# Varying an antibody Fv against a bacterial DUF3846 domain-containing protein

The target, a DUF3846 domain-containing protein or one domain of it: MRVLVVEPERRPEVREIDDSLKVMQEIVGGLIQPIYPFDDPVALVCNDEGKLMNLPANRGLRDKDGQFYDIVSGTFFLCGAPADSDHFTSLTPEQIEQYQERFCTPEMFWGMDGRIVCLPLEVD

The starting Fv: VH: QITLKESGPTLVKPTQTLTLTCTFSGFSLDLPATALSWIRQPPGKALEWLALIAVGDQKRNNPSLKSRLTVTKDTSKNQVVLTMTNMDPVDTATYYCARTPAGRFFAYWGQGTLVTVSS VL: DIQMTQSPSSLSTSVGDRVTITCRASQGIGNGLAWYQQKPGKAPKLLIYEASRLQSGVASRFSGSGSGTDFTFTISSLQPEDVATYFCQQYRSKHFTFGQGTKLEIK

The two are predicted to dock like this:
């Protein structure tokens, strides 16, 4: 299936992967955790223990007003997640364009005065 | 056909540990985009989600009950087990197991089992 | 956690009437909302998911609308078999929460 892999400090990468738990766990580096931060039927699959394992901060999640509400740690991937299926699916070409744009600029995070600060990281 | 059935004791004493089993058929918890949740409903009151278990031993617990809840699965028996410690009369409720496609909403429910906590 | 508040808590109306129930989330949940029907002594039945998408096998008189924080559930023409408690559930966050329910009765 065709997915979008997002590594810390890198631009998103389109990848063809097998629909298998083993491959998904290899990508995220451990047990998978699907979350659904989008209105589209698209899953964000990340490491279930990413924060406990001190995996690097990767991307911030923002609401529709641009307000920051979460940080995804470690490598994650995006895939299709139809509401009526036990299987993840490929992203559509339209979804790939949309989410490449959304996650194209890597981000850097650090603590300042008891707050978390997030700045875009320019990469080639 | 998807089926789910809850089983276990209907009466427990305060401070005891409740153990409930959900036996299911017609789907697998070894697939990445499916999960099973435990949900309870005190008589005449709102539903409360308790916990979820999914593929690869992925788990989520309701944070208000996190230290009291344990969820395990035996995929060879198509069973999920909920353990809840230190039971109290306020925990009297009907307990349901439910299947959640892609861990979102509850399309398939067991019939539920009423658990009464009293001396 | 995201709190879900339903209104009204109970409703009594006539067969054939239009029924409207609302659900408000304490923060934005996009379209991550489901509606359930529960009859006494029975498990809940899923009616609507993604705020407005009708579950397979559910009568077309049921509908849902809304996005973000404010959601509406509608029965276009109440039937006798629709006497039940109705409630919403958000699934945008990883900790699912339910509304307190609306008890629907026929006059």
């Amino acid at each position: 299936m065709r997915v979008l892999v997002v590594e810390p400090e890198r631009r998103p990468e389109v990848r063809e992967i097998d629909d298998s738990l083993k491959v998904m766990q290899e990508i995220v580096g451990g047990l998978i955790q699907p979350i659904y931060p989008f209105d589209d039927p698209v899953a964000l699959v990340c490491n279930d223990e990413g924060k406990l394992m001190n995996l690097p901060a990767n991307r911030g999640l923002r609401d529709k007003d641009g307000q920051f509400y979460d940080i995804v740690s470690g490598t994650f991937f995006l895939c299709g997640a139809p509401a009526d299926s036990d299987h993840f699916t490929s992203l559509t070409p339209e979804q790939i364009e949309q989410y490449q744009e959304r996650f194209c600029t890597p981000e850097m995070f650090w603590g300042m005065d008891g707050r978390i600060v997030c700045l875009p990281l320019e990469v080639d | 056909q998807i089926t789910l059935k809850e089983s276990g004791p209907t009466l427990v004493k305060p401070t005891q540990t409740l153990t409930l089993t959900c036996t299911f058929s017609g789907f697998s918890l070894d697939l990445p985009a499916t999960a099973l949740s435990w949900i309870r409903q005190p008589p005449g009151k709102a539903l409360e989600w308790l916990a979820l278990i999914a593929v690869g031993d992925q788990k989520r617990n309701n944070p208000s009950l996190k230290s009291r809840l344990t969820v395990t699965k035996d995929t060879s028996k198509n069973q999920v087990v909920l353990t809840m410690t230190n039971m109290d009369p306020v925990d009297t409720a009907t307990y349901y197991c439910a299947r959640t496609p892609a861990g979102r909403f509850f399309a398939y429910w067991g019939q539920g089992t009423l658990v009464t906590v009293s001396s | 956690d995201i709190q879900m508040t339903q209104s009204p808590s109970s409703l009594s109306t006539s067969v054939g009437d239009r029924v409207t129930i609302t659900c408000r989330a304490s923060q934005g949940i996009g379209n991550g909302l489901a509606w359930y029907q529960q009859k006494p002594g029975k498990a809940p039945k899923l009616l609507i998911y993604e705020a407005s998408r009708l579950q397979s096998g559910v009568a077309s008189r049921f509908s849902g609308s809304g996005s973000g924080t404010d959601f509406t559930f509608t029965i276009s023409s109440l039937q006798p078999e629709d006497v039940a408690t109705y409630f919403c559930q958000q699934y945008r966050s990883k900790h699912f929460t339910f509304g307190q329910g609306t008890k629907l009765e026929i006059k």

Residues are numbered sequentially along each chain, not by an antibody scheme. All structures and binding effects here are computed, not measured, and may be mistaken.

The site takes in two target loops. One, from Ala81 to Phe88, meets CDR-H1 and CDR-H3 and carries the acidic Asp84 and Asp86. The other, from Tyr36 to Asp39, meets CDR-H3, CDR-L1 and CDR-L3. The heavy chain also rests against the target's helical Leu21 and Met24. Each variant is made from, and compared with, the best design so far, called the incumbent.

## Light-chain Lys94→Arg

Is predicted binding gained or reduced with light-chain Lys94→Arg? Gained. In CDR-L3, the lysine only grazes the target's Gln33. Arginine hydrogen-bonds to that glutamine, lies against it and the target's Ile35, and forms a salt bridge with the target's Asp70.

Its broad guanidinium group seems, in this setting, to reach polar partners that lysine misses, enough to offset the nearby positive charge of the target's Lys51. This variant becomes the incumbent.

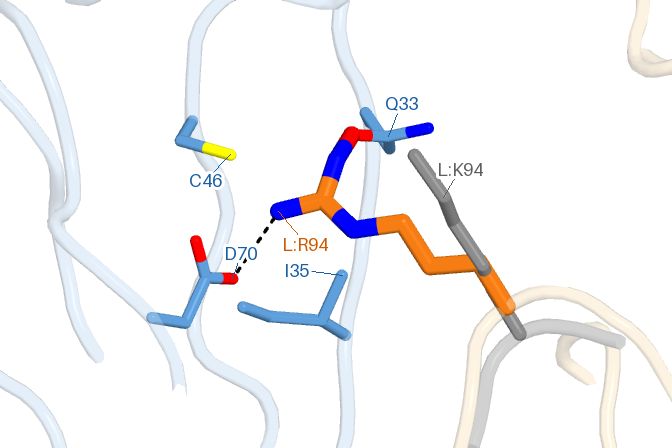
Light-chain Lys94→Arg, with the old side chain in gray, the new one in orange and the target's Gln33, Ile35, Cys46 and Asp70 in blue. Each close-up shows one of several predicted models, with close polar atoms joined by dashes; a bond that most other predictions lack is treated as absent in the text.

## Heavy-chain Ala33→Arg

If we make heavy-chain Ala33→Arg, do we lose affinity? Yes, predicted affinity falls. This CDR-H1 alanine sits against the target's Asp86, His87 and Phe88 and shares a backbone hydrogen bond with Asp86. Arginine keeps these contacts and adds hydrogen bonds to the target's Tyr36 and the backbone of Pro82 and Ser85.

Its neighbours, however, give ground. Heavy-chain Leu31 and Pro32 leave the target's His87 and Met24, respectively, and heavy-chain Arg104 loses its bond to the target's Ala81. The long side chain probably crowds the site. Alanine stays.

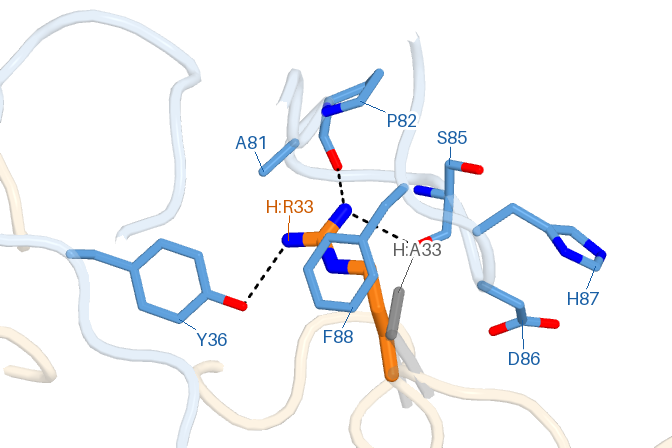
Heavy-chain Ala33→Arg with the target's Tyr36, Pro82, Ser85, Asp86, His87 and Phe88.

## Heavy-chain Arg104→Met

Can heavy-chain Arg104→Met be regarded as beneficial for engagement of the target? No, it is predicted to be highly detrimental. From CDR-H3, the arginine lies against the target's Tyr36 and Ala83 and hydrogen-bonds to the backbone of Ala81 and Pro82.

The methionine variant cannot be placed reliably, so its contacts are unknown. Methionine is long but has no charge or side-chain hydrogen-bond donor, which suggests that arginine's polar tip matters. The incumbent stands.

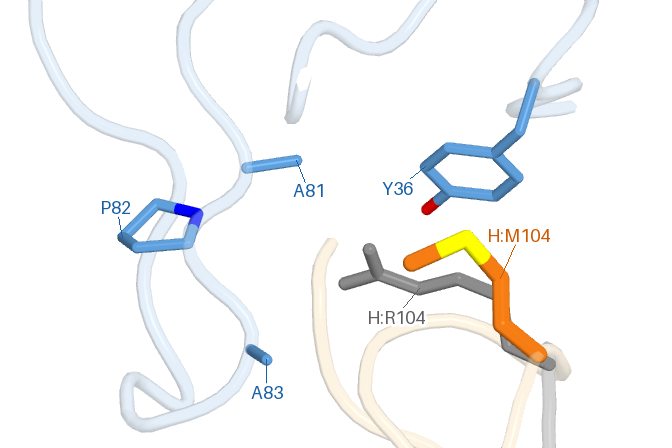
Heavy-chain Arg104→Met with the target's Tyr36, Ala81, Pro82 and Ala83.

## Heavy-chain Arg99→Trp

Is binding impaired by heavy-chain Arg99→Trp? Yes, modelled binding is severely impaired. This CDR-H3 arginine forms a salt bridge with the target's Asp86. No trustworthy complex emerges with tryptophan, but a neutral ring cannot replace an ion pair. Lost charge, added bulk or both may be responsible, and arginine is retained.

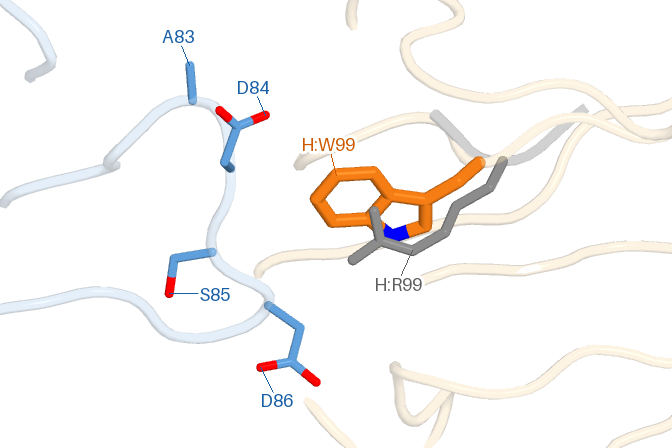
Heavy-chain Arg99→Trp beside the target's Ala83, Asp84, Ser85 and Asp86.

## Light-chain Asn31→Ile

Is predicted binding gained or reduced with light-chain Asn31→Ile? Greatly reduced. This CDR-L1 asparagine rests on the target's Asp39, and each residue's side chain hydrogen-bonds to the other's backbone.

The isoleucine variant's position on the target is uncertain. Its side chain cannot hydrogen-bond, and a branched hydrocarbon is plausibly a poor neighbour for a carboxylate. The mutation is dropped.

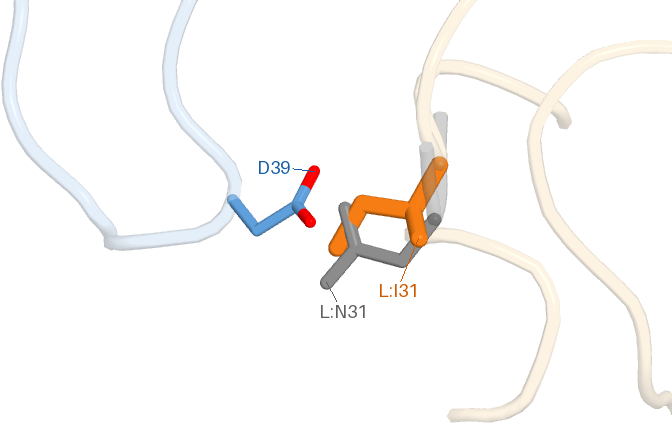
Light-chain Asn31→Ile beside the target's Asp39.

## Light-chain Gly30→Ala

If we make light-chain Gly30→Ala, do we lose affinity? Yes, computed affinity falls sharply. This CDR-L1 glycine only brushes the target's Asp39, and the variant has no dependable bound structure, so contacts do not explain the loss.

Glycine can adopt backbone angles that strain other residues. The loop may need such a shape, or may lack room for even a methyl group. The incumbent keeps glycine.

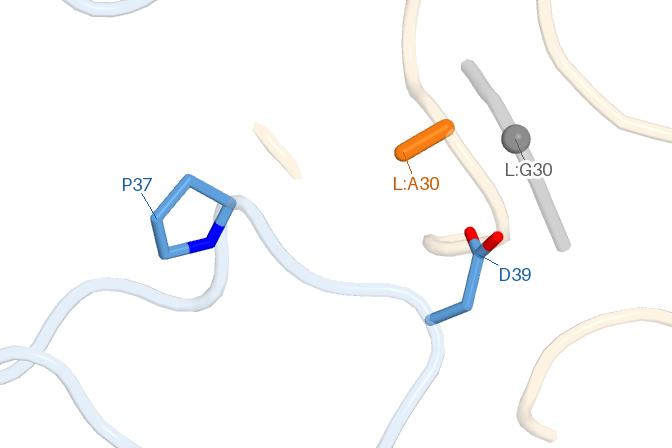
Light-chain Gly30→Ala near the target's Pro37 and Asp39.

## Heavy-chain Pro101→Lys

Can heavy-chain Pro101→Lys be regarded as beneficial for engaging the target? Yes, it is predicted to be beneficial. Neither residue makes much contact from this CDR-H3 position: proline skims the target's Ala83, and lysine skims Ala83 and Asp84.

The interface shifts elsewhere. The backbone of heavy-chain Lys59 gains a hydrogen bond to the target's Asp48, and heavy-chain Arg60 settles against the target's Gln33. Heavy-chain Ala102 takes over from heavy-chain Phe105 against the target's Ala83, while losing its backbone bond to the target's Tyr36. Heavy-chain Ala33 leaves the target's His87.

Removing proline may let the loop relax, and a positive charge may suit the acidic surroundings, but the contacts do not single out a cause. This variant becomes the incumbent, with light-chain Arg94 carried along.

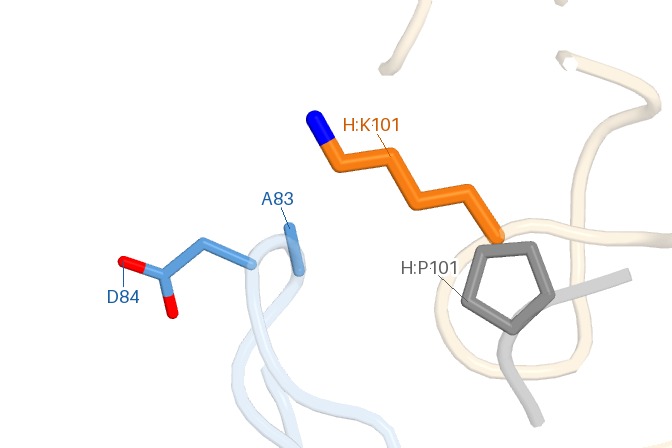
Heavy-chain Pro101→Lys near the target's Ala83 and Asp84.

## Light-chain Gly30→Tyr

Is binding impaired by light-chain Gly30→Tyr? Yes, it is predicted to be badly impaired. Glycine has only a glancing contact with the target's Asp39, and the tyrosine variant yields no reliable complex. An aromatic ring offers more surface, but alanine also fares poorly here, so losing glycine is a likelier cause than anything peculiar to tyrosine. The incumbent is unchanged.

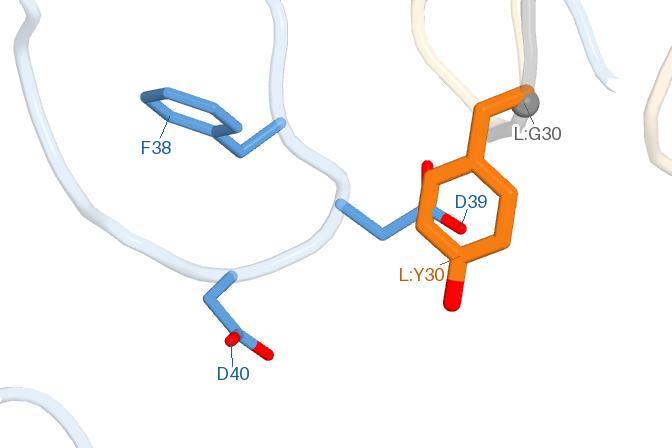
Light-chain Gly30→Tyr, laid onto the earlier design's pose, with the target's Phe38, Asp39 and Asp40.

## Heavy-chain Arg104→Lys

Is computed binding gained or reduced with heavy-chain Arg104→Lys? Reduced. Lysine still lies against the target's Tyr36, but lacks arginine's hydrogen bonds to the backbone of Ala81 and Pro82. New contacts, heavy-chain Thr34 with the target's Asp86 and heavy-chain Val55 with the target's Ile32, do not compensate.

The loss is milder than with methionine. Positive charge may therefore supply part of arginine's value, and the guanidinium group's hydrogen bonding the rest. Arginine stays.

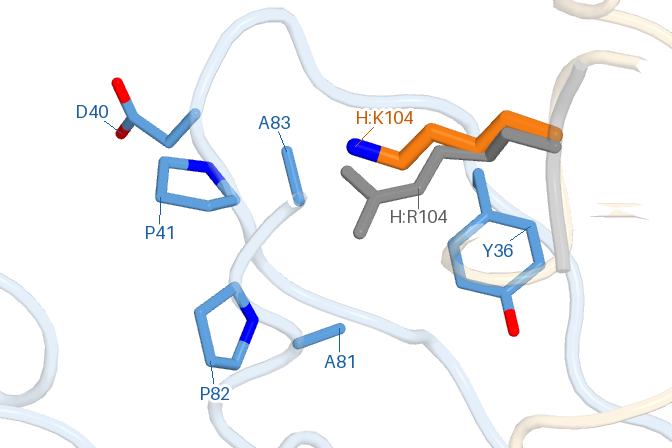
Heavy-chain Arg104→Lys with the target's Tyr36, Asp40, Pro41, Ala81, Pro82 and Ala83.

## Light-chain Gly30→Ile

If we make light-chain Gly30→Ile, do we lose affinity? Yes, a steep fall is predicted. Glycine has little contact with the target's Asp39 to lose, and isoleucine's contacts cannot be assigned with confidence. Branching next to the backbone restricts a residue's conformations, so the result fits a loop that relies on glycine's freedom or small size. The mutation is set aside.

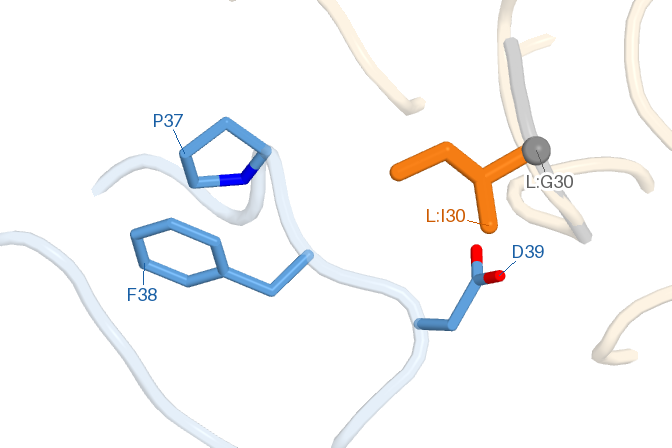
Light-chain Gly30→Ile, laid onto the earlier design's pose, with the target's Pro37, Phe38 and Asp39.

## Light-chain Arg94→Lys

Can light-chain Arg94→Lys be regarded as beneficial for engagement of the target? No, it is predicted to be of little consequence. Restoring lysine gives up the salt bridge to the target's Asp70 and hydrogen bonds to its Gln33 and Ile71 backbone, leaving a faint touch on Gln33.

Heavy-chain Ala33 regains the target's His87, while heavy-chain Gln58, Lys59 and Arg104 lose contacts with the target's Ile32, Asp48 and Pro82, respectively. These changes do not explain an even result. Arginine's earlier advantage may depend on the surrounding sequence and deserves some caution. With no gain from switching, the incumbent keeps it.

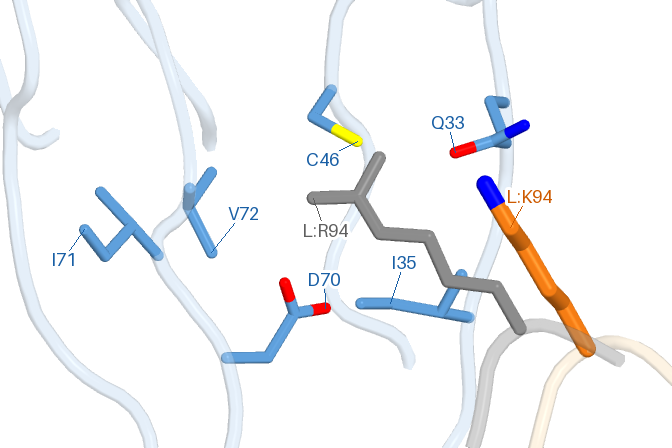
Light-chain Arg94→Lys with the target's Gln33, Ile35, Asp70 and Ile71.

## Light-chain Gly30→Arg

Is binding impaired by light-chain Gly30→Arg? Yes, predicted binding is heavily impaired. Glycine sits at the edge of the target's Asp39, so a positive side chain might seem attractive, yet no credible bound arrangement results. Small, aromatic, branched and charged replacements all fare much worse, which points to a need for glycine itself. The incumbent stands.

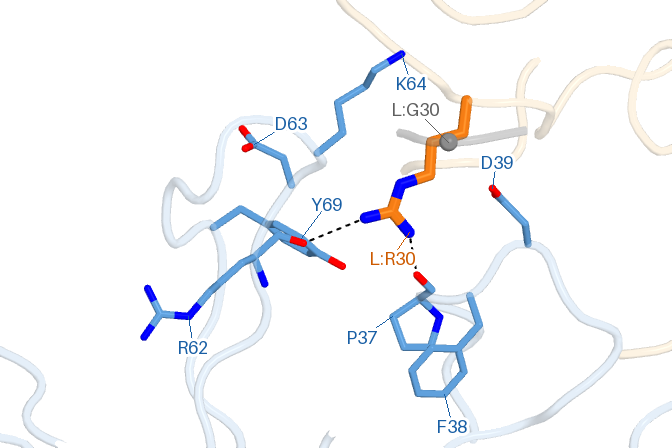
Light-chain Gly30→Arg with the target's Phe38, Asp39, Arg62, Asp63, Lys64 and Tyr69.

## Heavy-chain Thr34→Val

Is modelled binding gained or reduced with heavy-chain Thr34→Val? Gained. In the incumbent, this CDR-H1 threonine hardly reaches the target's Asp86, whereas valine sits against it. Heavy-chain Arg104 meanwhile stops resting on the target's Ala81.

Valine has nearly threonine's shape, with a methyl in place of the hydroxyl. It may fit more snugly or be cheaper to bury, while heavy-chain Arg99 satisfies the aspartate's charge. This variant becomes the incumbent.

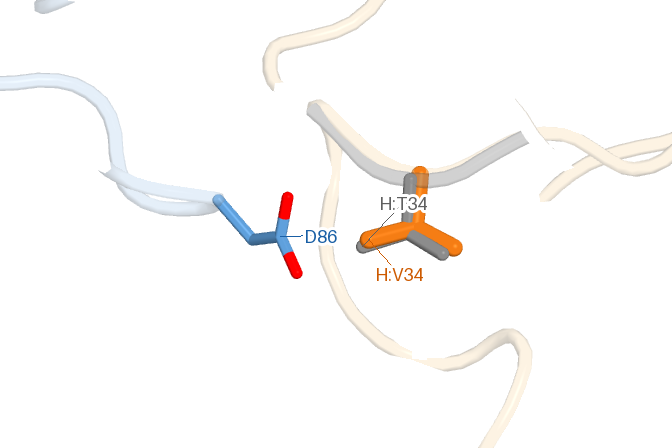
Heavy-chain Thr34→Val beside the target's Asp86.

## Light-chain Asn31→Ala

If we make light-chain Asn31→Ala, do we lose affinity? Yes, affinity is expected to fall. Alanine keeps the hydrogen bond from its own backbone to the target's Asp39, but loses asparagine's side-chain bond and close fit with that residue.

The amide thus appears useful. Isoleucine's larger penalty may reflect awkward bulk on top of the missing amide. Asparagine is retained.

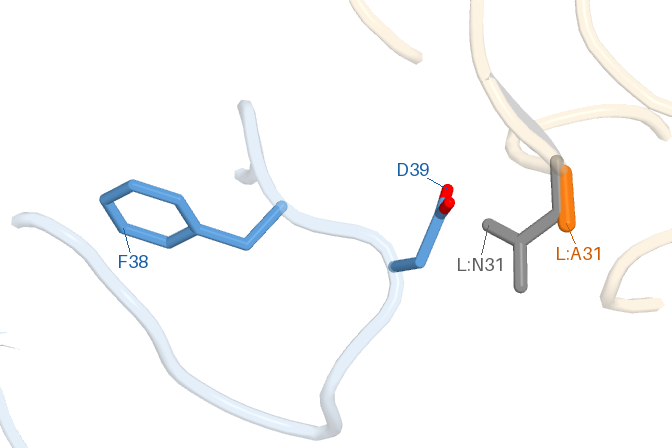
Light-chain Asn31→Ala beside the target's Phe38 and Asp39.

## Heavy-chain Arg104→Met, with heavy-chain Val34 and Lys101 present

Can heavy-chain Arg104→Met be regarded as beneficial in this background? No, it is again predicted to be highly detrimental. This time its contacts can be read: methionine lies against the target's Tyr36, as arginine does, but loses the hydrogen bond to the backbone of Ala81.

Other contacts rearrange. Among the changes, heavy-chain Ala102 regains its backbone bond to the target's Tyr36, while heavy-chain Gln58 and Lys59 let go of the target's Asp48. Covering the tyrosine is apparently not enough without a charged hydrogen-bond donor. Arginine stays.

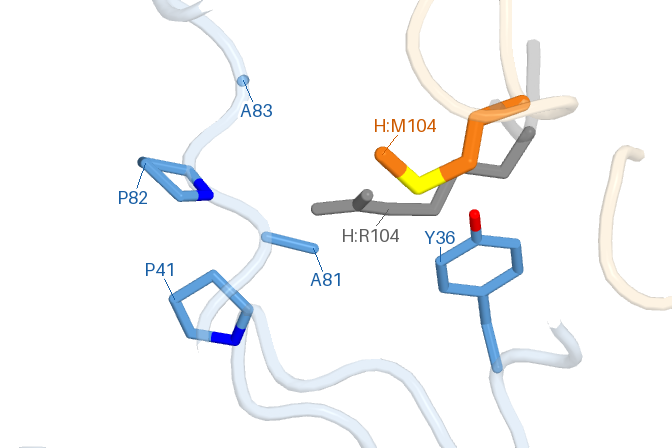
Heavy-chain Arg104→Met with the target's Tyr36, Pro41, Ala81, Pro82 and Ala83.

## Heavy-chain Thr34→Val + heavy-chain Pro101→Lys + light-chain Lys94→Arg

The best design of the series carries these three mutations: VH: QITLKESGPTLVKPTQTLTLTCTFSGFSLDLPAVALSWIRQPPGKALEWLALIAVGDQKRNNPSLKSRLTVTKDTSKNQVVLTMTNMDPVDTATYYCARTKAGRFFAYWGQGTLVTVSS VL: DIQMTQSPSSLSTSVGDRVTITCRASQGIGNGLAWYQQKPGKAPKLLIYEASRLQSGVASRFSGSGSGTDFTFTISSLQPEDVATYFCQQYRSRHFTFGQGTKLEIK

It is predicted to bind far better than the starting Fv, with moderate confidence in the modelled interface.

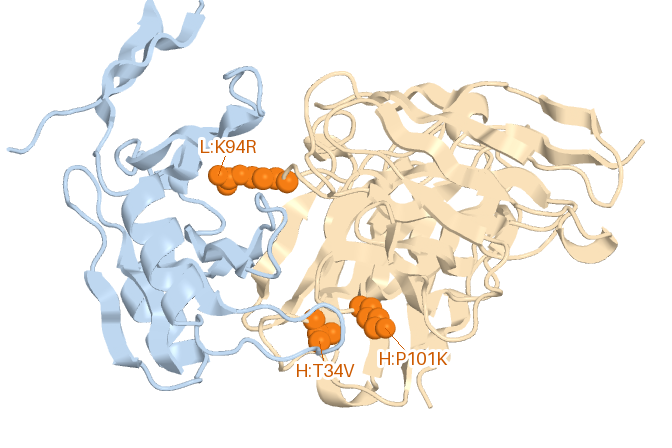
The whole final complex, with the target in pale blue, the binder in pale orange and the side chains that differ from the start as orange spheres.

## What this target wants from a binder

At the target's Ala81–Phe88 loop, the predictions favor arginine at two heavy-chain positions: 99, to pair with the target's Asp86, and 104, to bond to the loop's backbone while covering the target's Tyr36. Nearby on the heavy chain, they prefer small Ala33 to arginine, nonpolar Val34 to threonine and flexible, positive Lys101 to proline.

At the target's Asp39, they favor light-chain Gly30 followed by the hydrogen-bonding amide of Asn31. Light-chain Arg92 also forms a salt bridge there, though no variant tests it. Light-chain Arg94 reaches the target's Asp70, but its advantage over lysine appears in only one of two comparisons.

The predictions argue against neutral replacements for the CDR-H3 arginines, lysine as a stand-in at heavy-chain 104, and bulk that adds contacts at its neighbours' expense. They also disfavor every side chain tried at light-chain 30, a position that scarcely meets the target.